# Recognition of an exposed tryptophan loop on a bacterial universal stress protein

A tryptophan projects from a surface loop of this bacterial universal stress protein, next to a phenylalanine. Here a 91-residue minibinder is mutated against that surface, and each mutant is compared with its parent, the best design up to that point. Every structure and effect described comes from computational prediction, not from measurement.

Target sequence: MTEASAGPILIAYDGSDCAREAIAEAGRQLRDDRPAIVLTIWEPLDAVPFWGVPLAAVSSDLTDEVTARARAVADEGVALASAAGFEASAEVELGAPVWKRIVDLAEQRGASIVVLGSHGRSSVGYAVLGSVATAVAHHAKTPVMITRGRAR

Starting binder: HMTAEELLERLKEDGGILIIRADDDKAPVFRQDDDGNFYVFNVLDKDDDGDLVDDGNAYDLSEDSILKLIQFVLDVLDEKDIDYYVEFLKQ

Mutations always refer to the binder, and target residues are identified as such.

## 1. L52F + L61N + L77E

Binder L52, L61 and L77 rest against target V124, L62 and W51, respectively. Predicted binding is weaker, and the parent stays. The mutant has no reliable pose, though placing polar groups at two hydrophobic contacts is a plausible cause.

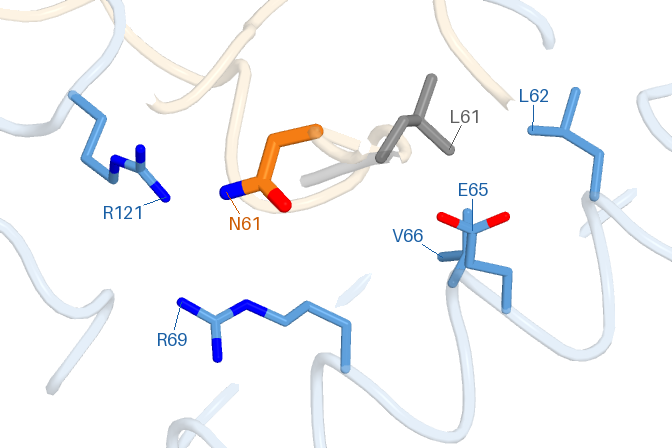
L61N, overlaid on the parent's pose near target L62, E65 and V66, with the old side chain gray, the new one orange and target residues blue. The close-ups each come from a single predicted structure, whose polar contacts are dashed; only those that persist from model to model count as bonds in the text.

## 2. N57T + V73T

Binder N57 hydrogen-bonds to target E43, and binder V73 lies against target F50 and W51. The pair is predicted to improve binding and is carried forward. T57 keeps only a packing contact with target E43, while T73 gains a hydrogen bond to target W51. Threonine may suit this spot because it adds a hydroxyl to a valine-like shape.

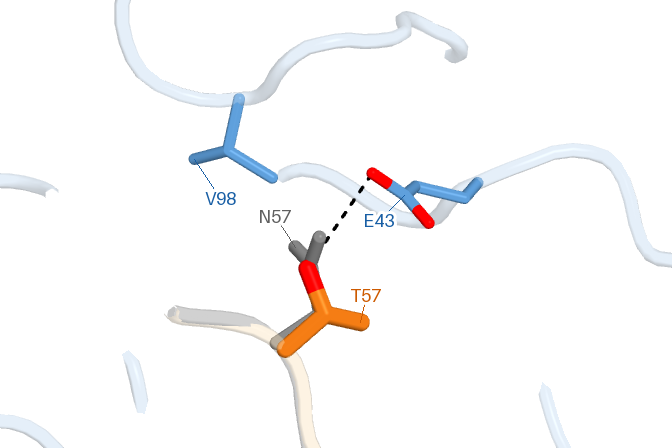
N57T with target E43 and V98.

## 3. F38R + D60E

Binder F38 has no persistent target contact, while D60 forms salt bridges with target R69 and R121. Predicted binding is stronger, making this the new parent. E60 keeps both bridges, and the pose shifts, bringing binder F41 onto target L55. R38 sits near three target arginines, which should repel it, so the local contacts do not explain the gain.

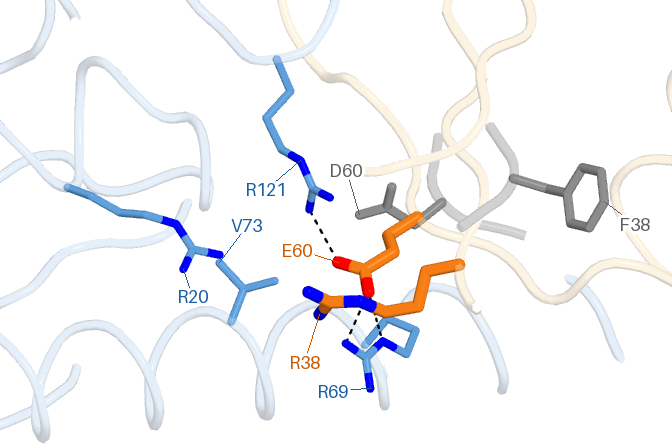
F38R and D60E with target R20, R69 and R121.

## 4. V40I + N42A

Binder V40 contacts target R121, and N42 hydrogen-bonds to target S122. The change is predicted to be neutral and is not kept. I40 preserves its contact, whereas A42 only grazes the serine. The lost hydrogen bond may be dispensable, or offset by a new backbone bond between binder D54 and target S131.

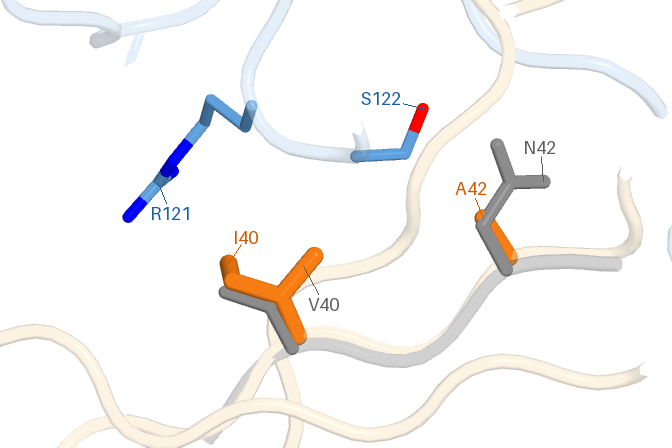
V40I and N42A with target R121 and S122.

## 5. E60G + S65H + F72L

Binder E60 pairs with target R69 and R121, S65 hydrogen-bonds to target E65, and F72 covers target F50, V53, A57 and V58. By the model, this mutant is far less likely to bind, so the parent stands. No dependable pose emerges. Glycine cannot form the salt bridges, but the other mutations may contribute too.

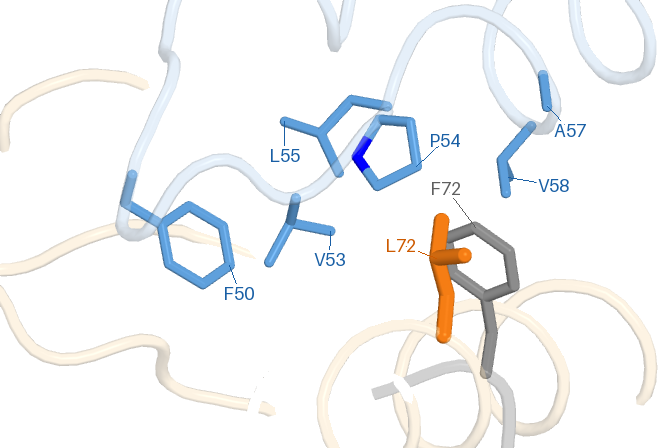
F72L with target F50, V53, A57 and V58.

## 6. S62D + T73V

Binder S62 hydrogen-bonds to target E65 through both backbone and side chain, and T73 touches target F50. The pair is predicted to be severely damaging and is dropped. D62 retains the backbone bond but sets its carboxylate beside the glutamate. Repulsion is the likelier cause, since V73 merely restores the starting residue and contacts target F50 and W51.

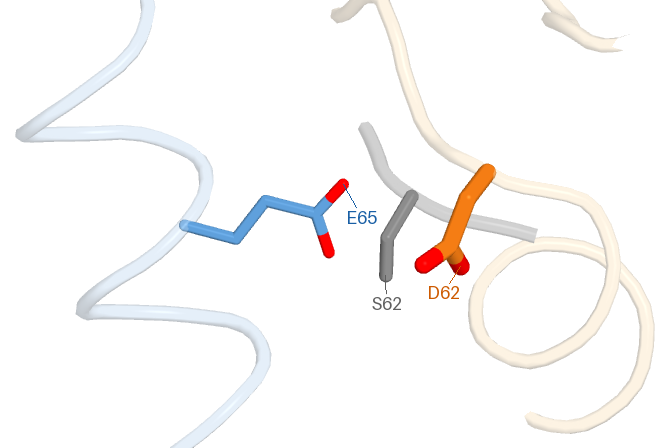
S62D with target E65.

## 7. V43I + E60Y

Binder V43 lies against target V48 and F50, while E60 makes its two salt bridges. These mutations are predicted to be tolerated, without advantage, and the parent stays. I43 retains only target F50. Y60 packs against target D14, R69, V73 and R121 and hydrogen-bonds to the D14 backbone, perhaps compensating for the lost charge pairing.

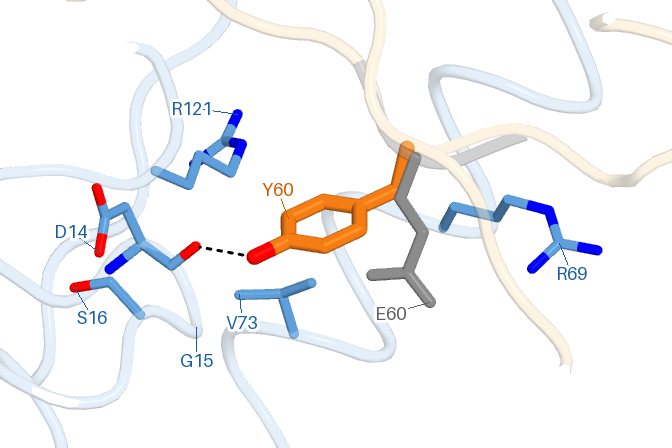
E60Y with target D14, R69, V73 and R121.

## 8. R31Q + N37E + L61V

Binder R31 hydrogen-bonds to the backbone of target R121, S122 and S123. N37 has no lasting contact, and L61 touches target L62 and E65. The combination is predicted to be beneficial and becomes the parent. Q31 still bonds to target R121 and S123, V61 retains target E65, and E37 stays clear. Binder I19 and L52 now reach target V124. Less positive charge near the target's arginine may help, but no mutation is tested alone.

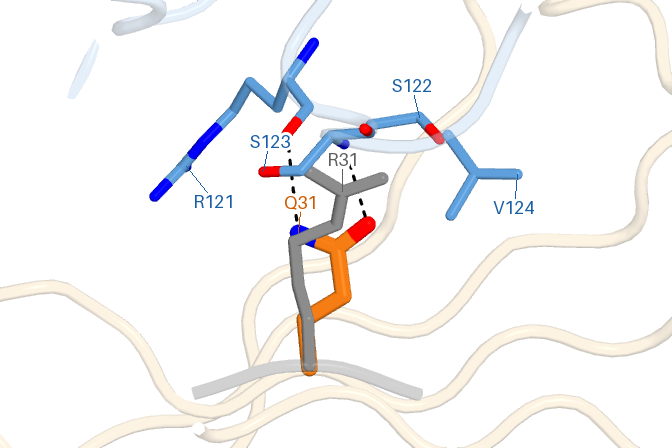
R31Q with target R121, S122, S123 and V124.

## 9. P28Y + K68H

Binder P28 packs against target F50 and W51, while K68 only brushes target V58 and S59. Predicted binding is much weaker, and the mutant is discarded. H68 remains marginal. Y28 keeps both aromatic partners and adds a hydrogen bond to the tryptophan, but binder K26, Q31 and V43 each lose a contact. Replacing the compact, rigid proline may disturb the surrounding fit.

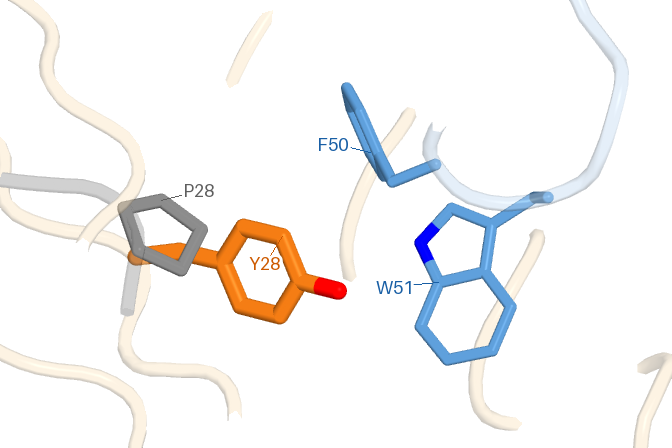
P28Y with target F50 and W51.

## 10. G15A + K26I

Binder G15 makes no regular target contact, and K26 runs along target P49, F50 and W51. The model rates this mutant more likely to bind, and it becomes the parent. I26 keeps the two aromatic contacts, while A15 remains off the interface. A nonpolar, strand-favoring isoleucine plausibly suits these rings, although alanine could also help by stiffening its loop.

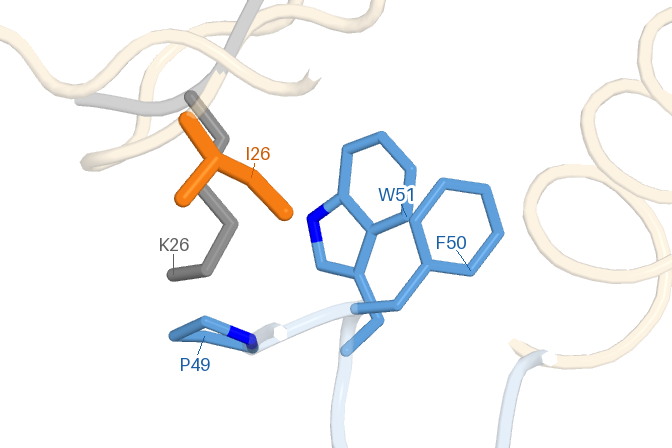
K26I with target P49, F50 and W51.

## 11. V43L + L69Y

Binder V43 touches target V48 and F50, and binder L69 touches target V58. The pair is predicted to impair binding severely, so the parent remains. Y69 spreads across target L55, V58 and L62, but binder L43 and Y59 both lose target V48. The larger ring may distort the neighboring packing.

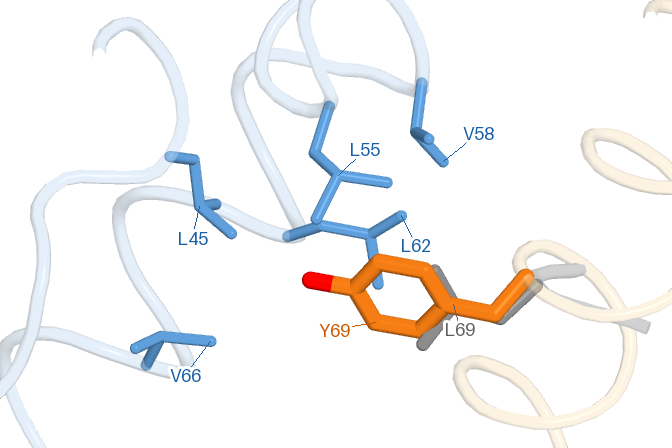
L69Y with target L55, V58 and L62.

## 12. V61W + F72Y

Binder V61 contacts target E65, and F72 lies over target F50, V53, L55, A57 and V58. Predicted binding is far weaker, and neither mutation is kept. W61 extends to target L45, L62 and V66, while Y72 adds a hydrogen bond to the backbone of target P54. These gains do not explain the decline, which may reflect excess bulk.

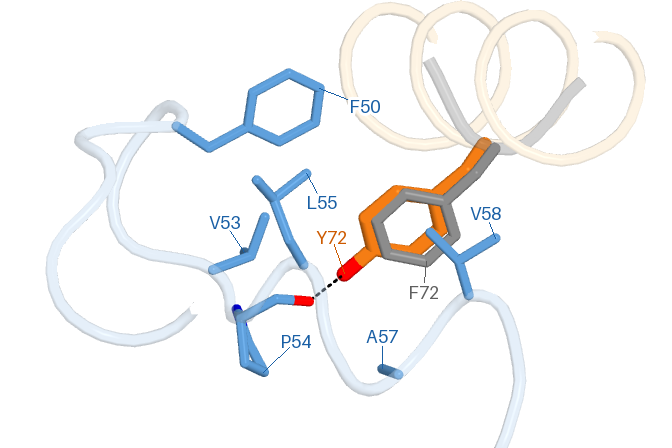
F72Y with target F50, V53, P54, L55, A57 and V58.

## 13. S65L + F72I

Binder S65 hydrogen-bonds to target E65, and F72 occupies the same nonpolar patch. This mutant is predicted to be strongly deleterious and is set aside. L65 packs against target L62 and E65 without the hydrogen bond, and I72 reaches only target F50 and V58. Either loss could matter.

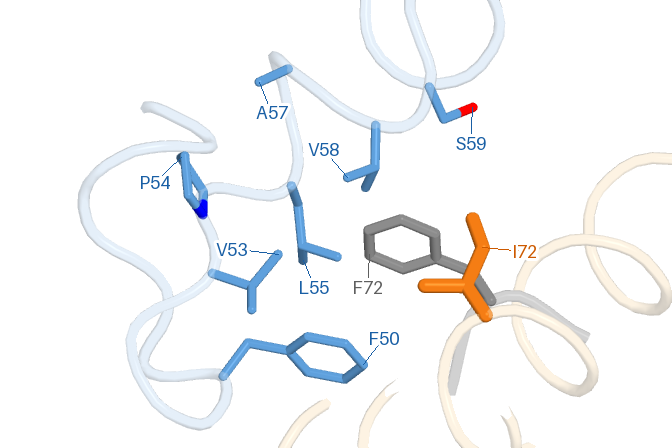
F72I with target F50, V53, L55, A57 and V58.

## 14. S65I + K80R

Binder S65 bonds to target E65, while K80 leans on target W51. Predicted binding is weaker, leaving the parent in place. R80 keeps its contact and adds a hydrogen bond to the tryptophan's backbone. I65 touches target D61, L62 and E65 but offers the carboxylates no hydroxyl, a likely cost shared by all three replacements of this serine.

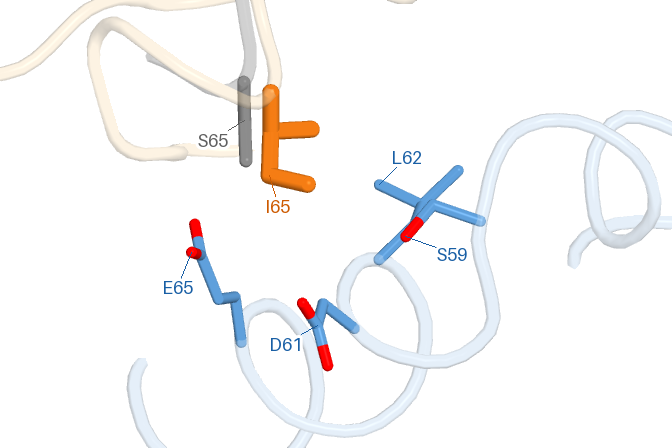
S65I with target D61, L62 and E65.

## 15. E60Y + L69Q

Binder E60 pairs with target R69 and R121, and binder L69 packs against target V58. The mutations are predicted to impair binding and are not adopted. Y60 repeats its contacts from mutant 7, whereas Q69 scarcely meets the surrounding hydrophobic residues. Because the tyrosine was tolerated earlier, the polar glutamine is the likelier cause.

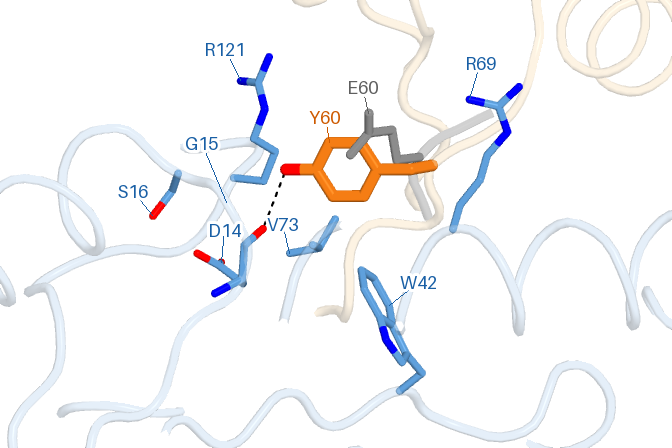
E60Y with target D14, R69, V73 and R121.

## 16. A22S + F72K

Binder A22 skims target W51, and F72 covers the patch from target F50 to V58. Predicted binding is essentially unchanged, and the parent is retained. S22 remains peripheral, while K72 touches only target V53 and V58. Lysine's flexible chain may provide some nonpolar cover, though the contacts do not explain its tolerance. Earlier declines therefore cannot be attributed simply to losing phenylalanine.

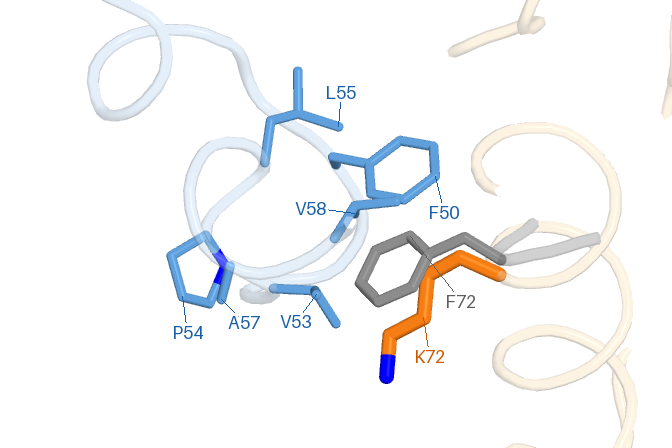
F72K with target F50, V53, A57 and V58.

## What the target wants from a binder

Mutant 10 is the best design, with a confidently modelled interface and far stronger predicted binding than the start. It carries G15A + K26I + R31Q + N37E + F38R + N57T + D60E + L61V + V73T.

Final binder: HMTAEELLERLKEDAGILIIRADDDIAPVFQQDDDGERYVFNVLDKDDDGDLVDDGTAYEVSEDSILKLIQFTLDVLDEKDIDYYVEFLKQ

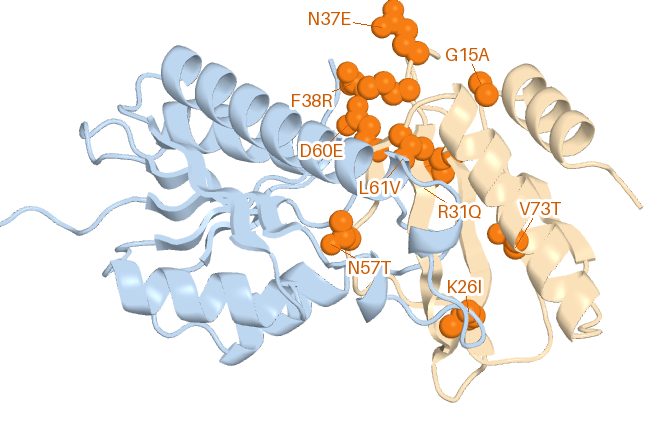
The final complex, with the target pale blue, the binder pale orange and side chains that differ from the start as orange spheres.

The predictions favor a close-fitting, largely nonpolar cradle for target F50 and W51, supplied by binder I26, P28, T73, V76 and L77. Binder V43, L69 and F72 extend this cover over the neighboring hydrophobic residues. Leucine is preferred at 69, while 72 can also accept lysine.

At the polar end of the site, the predictions favor small hydroxyl side chains at binder 62 and 65, facing target E65. Glutamate at binder 60 complements target R69 and R121, with tyrosine a tolerated alternative, and glutamine at binder 31 supplies hydrogen bonds around target R121 and S122.

Changes to avoid are an acid at binder 62, loss of the hydroxyl at 65, polar replacements for the interface leucines, and large rings at 28, 61 or 69. Since every mutant combines mutations, these preferences remain inferences. Across the series, additional contacts alone do not ensure stronger predicted binding.